Fitting a nanobody to a putative metallo-hydrolase

How does a binder grip a surface that is largely loop, where exposed backbone needs hydrogen-bond partners and greasy side chains lie among charged ones? That is the problem posed by this site on a putative metallo-hydrolase from Eubacteriales. It joins a loop from Asn151 to Glu157, helical residues including Phe163, Pro201 and His204, and a tail ending in Val206, Glu207 and Trp208.

The target sequence, which may be one domain of the protein: MIIKTITGGIFDSISYLICEGDKAAVIDLGVKSEKILAAAAEMKVSIEKIIMTHGHIDHIVELDHILEKTNAKAYIHVDDEPALTDAKLNVSAFTFSHQTINSRCELLRDGSVLKVGSLELKVIHTPGHSPGSICILAGSSLFSGDTLFCNGYGTVELPNGDFEEIYRSITDILFNLPEDTTVYPGHGSSTSIEQEKRTNPIRHAVEW

The starting nanobody: EVQLVESGGGLVQAGGSLRLSCVASGINSNLGLAAWYRQPPGNERDWVATISFKQTKYADSVKGRFTVSRDNAKNTLYLQMNSLEPEDTATYYCWDFRRAIWGQGTLVTVSS

Backbone model:
């Protein structure tokens, strides 16, 4: 498995190209499709799957365009599917763009497993930043979207955010992963479960 | 956009006191669940104190010397630091749990 980090998306969002043999998956679509397609061509891989970690515009914006250029299937968690067509839920209404997505996605749930060649991509439902926020576990690599960041986590002040949910998603689910798990977030630097268990501010929340 | 701005840092002699402030700017910038952290030179950020509407908690190293409080009308979090020791030298940051943002930091230097 080879991971290509593709930066420069809307709001400094990050897309990932996960390569296994001659096949690949893309995680999140805030980066221009041409950069993703150029990376796939350089790696000599076919994009089979496109997985959105959640339904905010900086992670979904390029979906219609990239599907016109590939034979890939697109995936989103069932609880964030409404954001594809609702500019308030995907927060594009607050950016003067009011963007929606016309393409249809396959719907994921907690425990869904996708394959890229011989690689298994395991879906973990981690609500809180959005209702349909997920992480994707591939071997010892976690693609955390906007649930877990280096020394932080996703805001819960956007539509349908919930602090109690993100707290449980991080402390009860993600912090129980192997400590040597590398975290590839939707924004900012990579980290590890070991580091975030030690340093993440979520761990010092008290009864609120 | 909401921002957190810390102030009140500076140079102080051991045994002295300082009060730090963290002001949240922006509409609806209530600091309901918030914390203070500090980063000693060359080290990671360490938790200092957390405050909610219901309770406060402190790191063992600061209990009895530091008091966290807030003024909701001013959207301001305070850290009163008494009996300062050279080991308290650090950049102090505030954290807002719901917005998931850090402040810019304010430097406290405690001389022996």

All structures and effects here come from computation, not experiment. Numbering runs sequentially along each chain, with no antibody scheme. Every change is in the binder, and residues numbered above 112 are the target's. Each variant is compared with the parent sequence, the best design so far.

If S52N/Q55Y/R98I were adopted, would it be worth keeping? No, predicted binding declines. Arg98 in CDR3 forms a salt bridge with Glu157 and backbone hydrogen bonds with Thr155 and Val156; Ile98 instead lies against the target's Phe11. In CDR2, Asn52 loses serine's bond to the Glu207 backbone, and Tyr55 leaves Val206 to bond with Glu157. The whole binder sits differently, so no single change can be blamed.

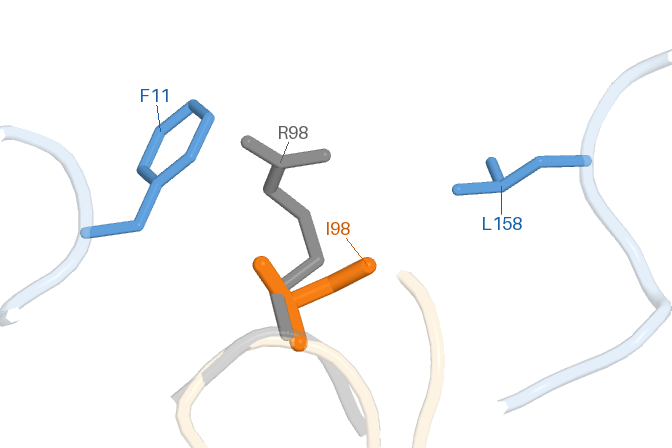
R98I near target Phe11 and Leu158, with the old binder laid onto the new pose, the old side chain gray, the new one orange and target residues blue. Here and below, any dashes link polar atoms that lie close in one sampled model; the description keeps to bonds found in a majority of the models.

In what direction, if any, would L33T/T50N move binding? Sharply downward, by prediction. Leu33 in CDR1 rests against Phe163 and Trp208, while Thr50 in CDR2 bonds to the His204 backbone and touches Val206. The variant cannot be placed reliably, so what replaces these contacts is unknown.

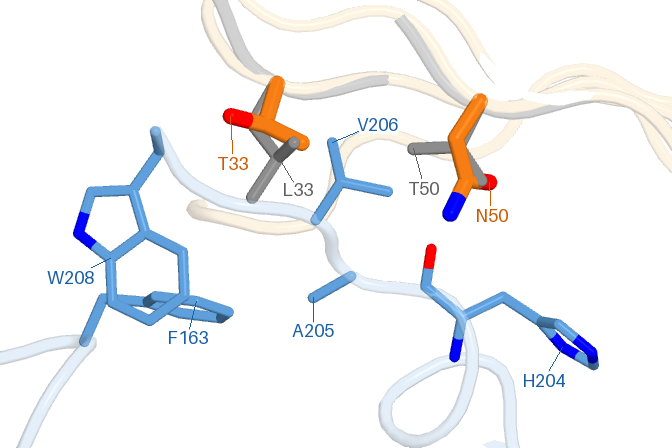
L33T/T50N laid onto the parent's pose, with target Phe163, His204, Val206 and Trp208.

Is the L33G/R99M version a better binder than the parent sequence? Yes, it is predicted to be, and it becomes the new parent. Gly33 gives up leucine's aromatic neighbors. Met99 in CDR3 keeps the backbone bond to Thr155 but loses arginine's contact with Glu157. These losses do not explain the gain, though they suggest that neither original side chain is essential.

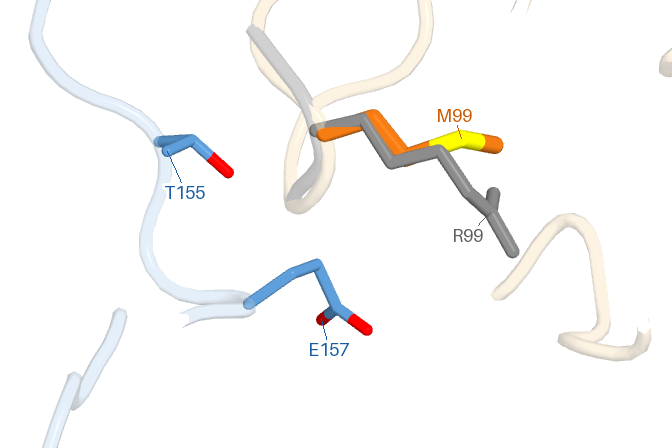
R99M beside target Thr155 and Glu157.

Judge G32A/F53S: does binding drop? No, it climbs in the model, and both changes are carried forward. Position 32 in CDR1 and position 53 in CDR2 only graze Trp208, before and after. The new contact is elsewhere, between the binder's Phe97 and Trp208, so the pair may help indirectly by letting the tail settle differently.

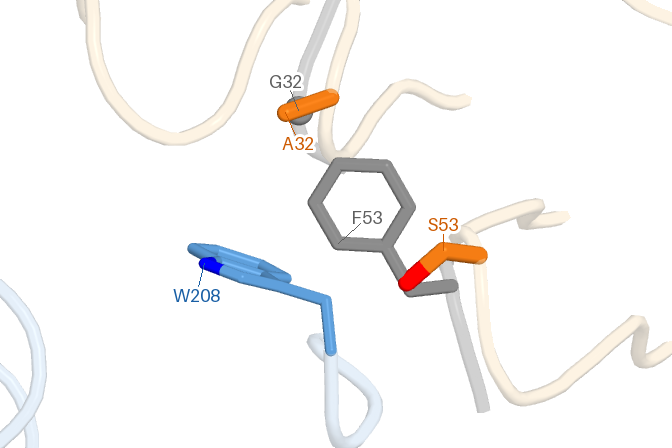
G32A/F53S beside target Trp208.

Would N28L/R98Y be worth adopting? No, computed binding declines. Leu28 in CDR1 loses a faint touch on Glu157. Tyr98 preserves the backbone bonds, but being neutral it cannot form the salt bridge, and both it and Phe97 lose contact with Trp208. The missing charge is a likely cause.

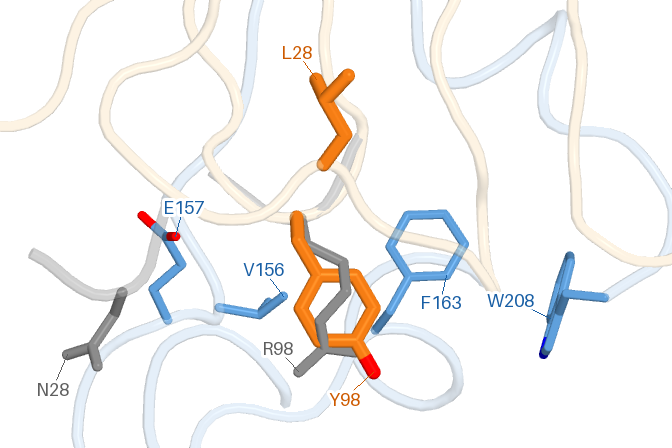
R98Y/N28L with target Val156, Glu157, Phe163 and Trp208.

Which way would A32L/K57S/W95I move binding? Steeply downward, the prediction says. Trp95 in CDR3 spans Tyr153 and Pro201, whereas the smaller Ile95 reaches only the proline. Ser57 in CDR2 loses lysine's contact with Val206, and Leu32 still only brushes Trp208. The binder's Ser52 and Lys54 also lose contacts with the tail, so the damage is spread across the site.

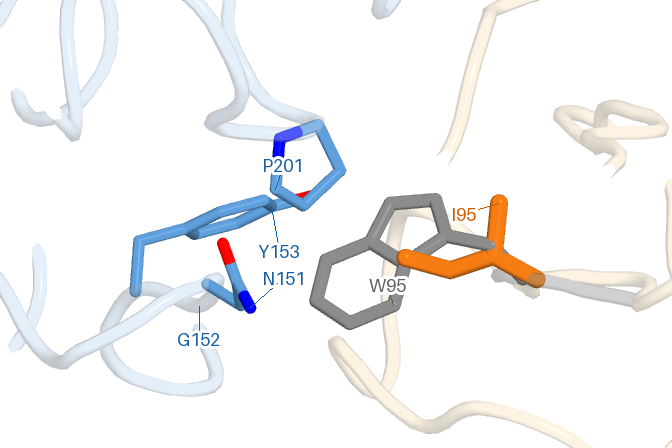
W95I among target Asn151, Gly152, Tyr153 and Pro201.

Does A32G/T56M/F97S make a better binder than the parent sequence? Yes, the model prefers it, and it becomes the parent. Phe97 in CDR3 lies among Phe163, His204, Ala205 and Trp208. Ser97 surrenders that packing, keeps the backbone bond to Tyr153 and adds a hydrogen bond to the Val206 backbone. The restored Gly32 skims the tail, and position 56 in CDR2 stays clear of the target.

The surroundings rearrange too. Ser52 trades its bond to Glu207 for contact with Val206, and Lys54 lets go of the tail. In this parent, Trp95 hydrogen-bonds to Tyr153, Gly33 and Ser53 pair backbone to backbone with Glu207 and Trp208 respectively, and Arg98 bridges Glu207 as well as Glu157. Removing the ring may let the tail approach the binder's backbone, although the changes are not tested separately.

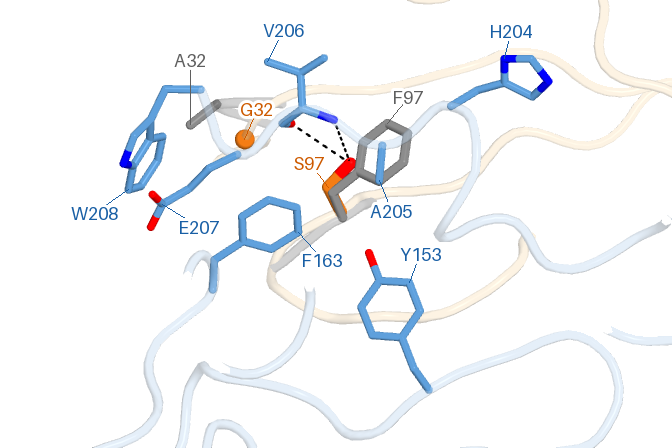
F97S/A32G with target Tyr153, Phe163 and the stretch from His204 to Trp208.

Consider S53A/W95S/S97V: does binding drop? Yes, it is predicted to fall heavily. No dependable arrangement emerges to inspect. On chemical grounds, alanine and valine lack the hydroxyls with which Ser53 and Ser97 bond to the tail's backbone, and Ser95 is too small to span Tyr153 and Pro201.

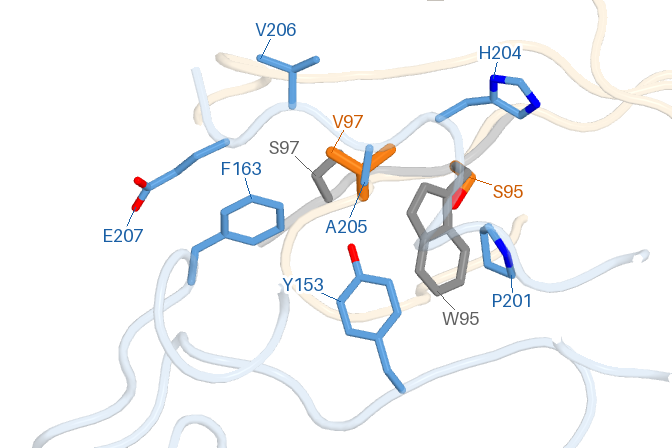
S97V/W95S laid onto the parent's pose, with target Tyr153, Pro201 and Val206.

If W95T/S97G were adopted, would it be worth keeping? No, modelled binding declines greatly. The placement is again uncertain. Ser53 is intact this time, so losing the indole over Tyr153 and Pro201 together with the hydroxyl facing Val206 appears to be damaging enough.

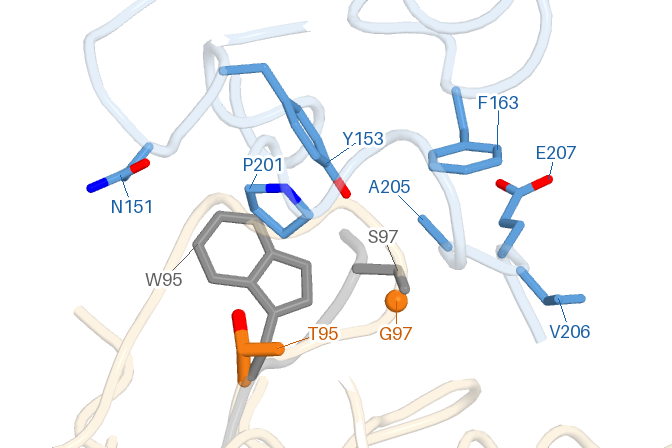
S97G/W95T laid onto the parent's pose, with target Tyr153, Pro201 and Val206.

Where would G32I/G33S take binding? Downward, by prediction. Ile32 loses glycine's light touch on the tail, and Ser33 bonds to the Val206 backbone in place of glycine's pairing with Glu207. Meanwhile Ser97 loses its own bond to Val206, and Trp95 its bond to Tyr153. Added side chains here may disturb the close fit of the tail.

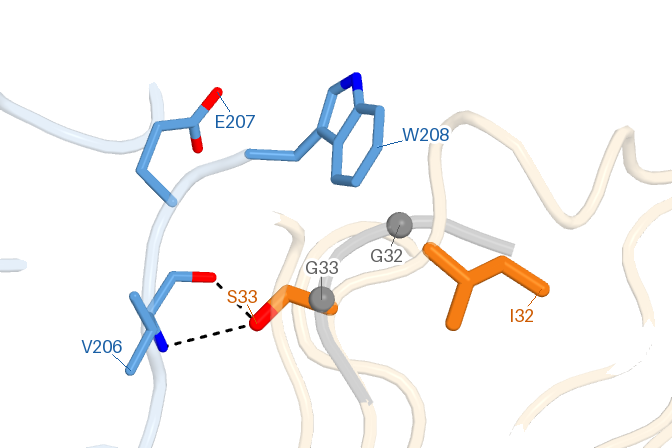
G33S/G32I beside target Val206, Glu207 and Trp208.

Is S97R/R98F a better binder than the parent sequence? No, it is expected to be far poorer. Arg97 reaches Phe163 and Trp208, and bonds to the backbone of Ala205 instead of Val206. Phe98 keeps the backbone bonds but forfeits the salt bridges to Glu157 and Glu207. The binder's Tyr37 gains a bond to His204, while Thr50 and Trp95 lose their hydrogen bonds. An arginine next door does not recreate the charge pairing.

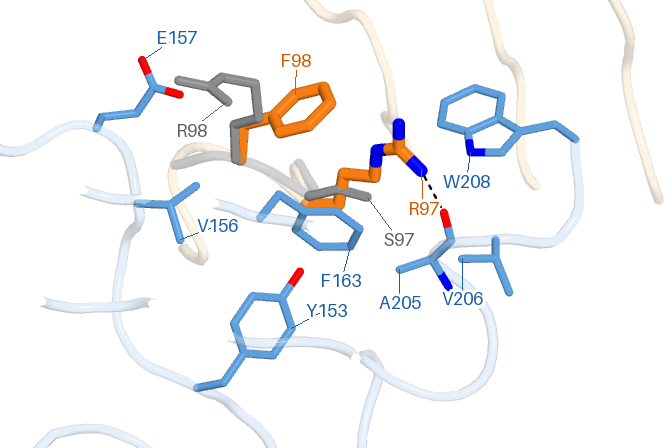
R98F/S97R with target Glu157, Phe163, Ala205 and Trp208.

Judge L31T/R98H: does binding drop? Yes, computed binding drops steeply. Thr31 in CDR1 brushes Glu157 and Trp208, where leucine made no lasting contact. His98 hydrogen-bonds to Glu157 but, shorter and mostly uncharged, forms no salt bridge and misses the tail. Trp95 and Ser97 lose their side-chain hydrogen bonds too. Polarity alone seems a poor substitute for arginine's reach and charge.

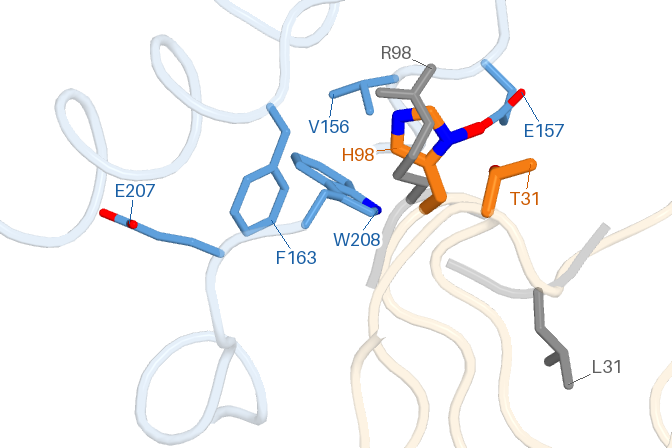
R98H/L31T with target Glu157, Glu207 and Trp208.

Would G33K/S53Y be worth keeping? No, predicted binding declines sharply. In the parent, both positions hold the tail backbone to backbone, at Glu207 and Trp208. Larger side chains might crowd that pairing, but with no trustworthy model of the complex this remains a guess.

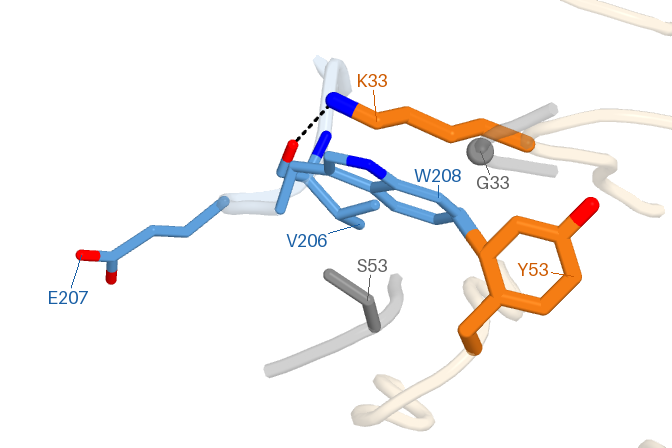
G33K/S53Y laid onto the parent's pose, with target Val206, Glu207 and Trp208.

In what direction would S97E/R98D move binding? Far downward, in the model. Glu97 still bonds to Tyr153 and Val206, and Asp98 keeps the backbone bonds to Thr155 and Val156. But the salt bridges are gone, and Asp98 puts a negative charge close to Glu157. Repulsion in place of attraction is the natural reading.

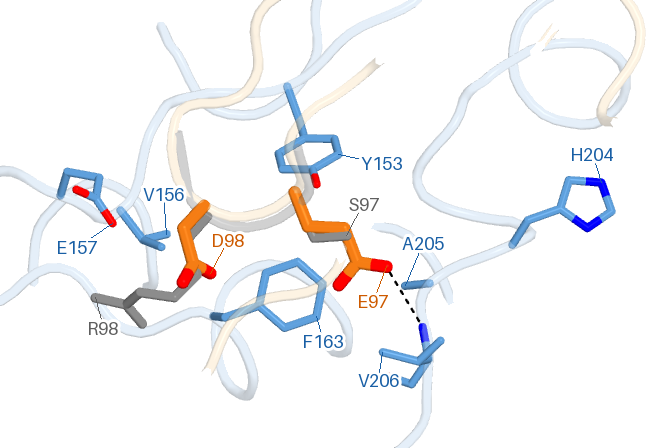
R98D/S97E with target Tyr153, Val156, Glu157 and Val206.

Is L31Y/S53R a better binder than the parent sequence? No, they are predicted to be on par, and the parent stays. Tyr31 gains only glancing contact with the tail. Arg53 keeps the backbone pairing with Trp208 and lies against that residue, perhaps making up for the lost hydroxyl bond. Position 53 can evidently take a long side chain.

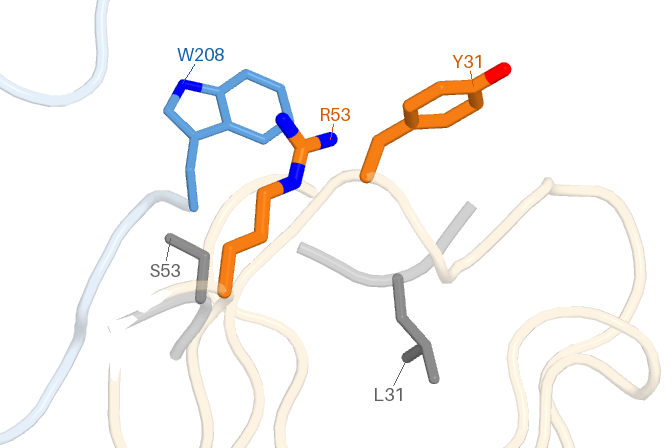
S53R/L31Y beside target Trp208.

Consider W95Y/M99S: does binding drop? Yes, a large drop is predicted. Tyr95 still touches Tyr153 and Pro201 but lacks tryptophan's hydrogen bond. Ser99 keeps the backbone bond to Thr155 and now touches Glu157, while Arg98 loses its salt bridge to that residue. Gly33 gains a backbone bond to Val206. Either change could be responsible, since an aromatic ring at 95 survives but the neighboring network does not.

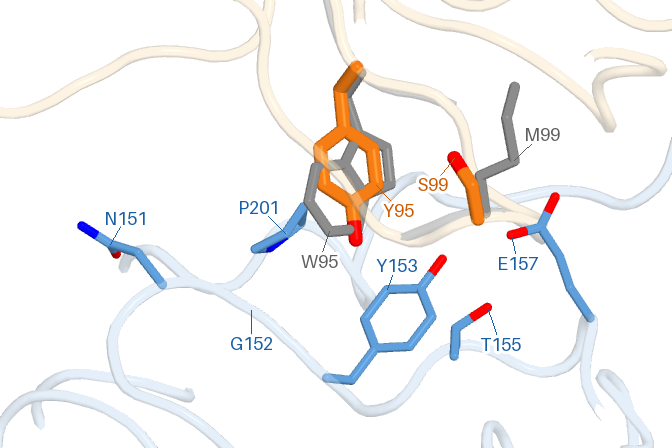
W95Y/M99S with target Tyr153, Thr155, Glu157 and Pro201.

If S53V/A100I were adopted, would it be worth keeping? No, expected binding declines greatly. Ala100 in CDR3 fits against Tyr153 and Thr155, where isoleucine may be too bulky, and Val53 has no hydroxyl to offer Trp208. The binder finds no convincing placement, so neither explanation can be checked.

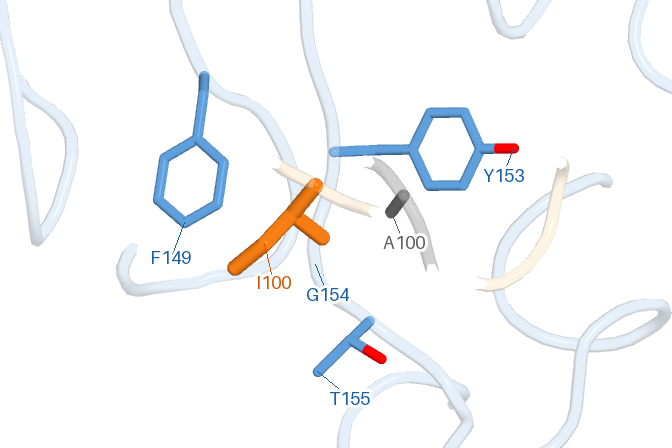
A100I laid onto the parent's pose, with target Phe149, Tyr153, Gly154 and Thr155.

Which way would G32D/R98F move binding? Sharply downward, by prediction. Asp32 leaves the tail and grazes the likewise acidic Glu157. Phe98 loses the salt bridges and the backbone pairing with Val156. The binder shifts, bringing Lys54 and Gln55 onto the tail while Trp95 and Ser97 lose their hydrogen bonds to Tyr153. Removing a positive charge and adding a negative one probably suits this acidic patch poorly.

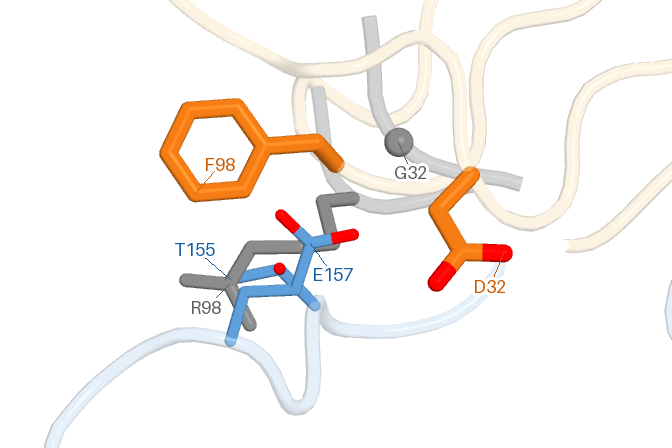
R98F/G32D near target Thr155 and Glu157, with the old binder laid onto the new pose.

The best design overall carries L33G/F53S/T56M/F97S/R99M, with position 32 back at glycine. Its modelled interface is confident, and it is predicted to bind far better than the start.

Its sequence: EVQLVESGGGLVQAGGSLRLSCVASGINSNLGGAAWYRQPPGNERDWVATISSKQMKYADSVKGRFTVSRDNAKNTLYLQMNSLEPEDTATYYCWDSRMAIWGQGTLVTVSS

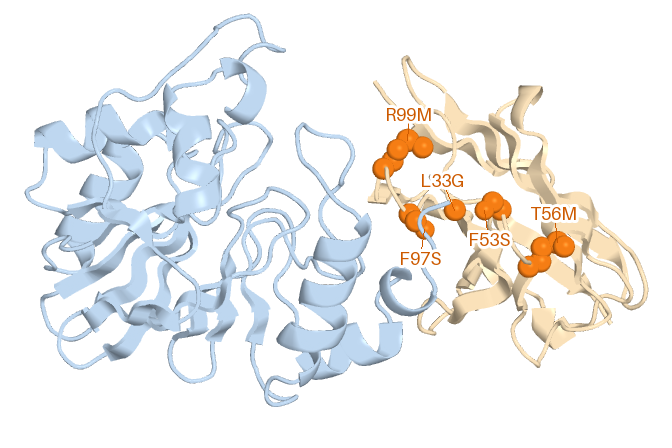
The final complex, with the target pale blue, the binder pale orange and side chains that differ from the start as orange spheres.

What, then, does this target want? The predictions favor a long, positive side chain at binder position 98, where arginine reaches both Glu157 and Glu207, and tryptophan at 95 to span Tyr153 and Pro201. Every variant replacing either does worse in the model, though always alongside other changes. They also favor CDR3 backbone bonds along Tyr153 to Val156, with a small alanine at 100.

For the tail, the predictions favor close hydrogen bonding to its backbone: glycine at 33, serine at 97, and serine at 53, where arginine also seems tolerated. Thr50 bonds to His204, and the framework completes the grip, with Tyr37 and Trp102 against Pro201, Trp47 against His204, and Glu44 paired with Arg198. The things to avoid, on these predictions, are negative charge near Glu157, a smaller side chain at 95, and added bulk at 32, 33, 97 or 100.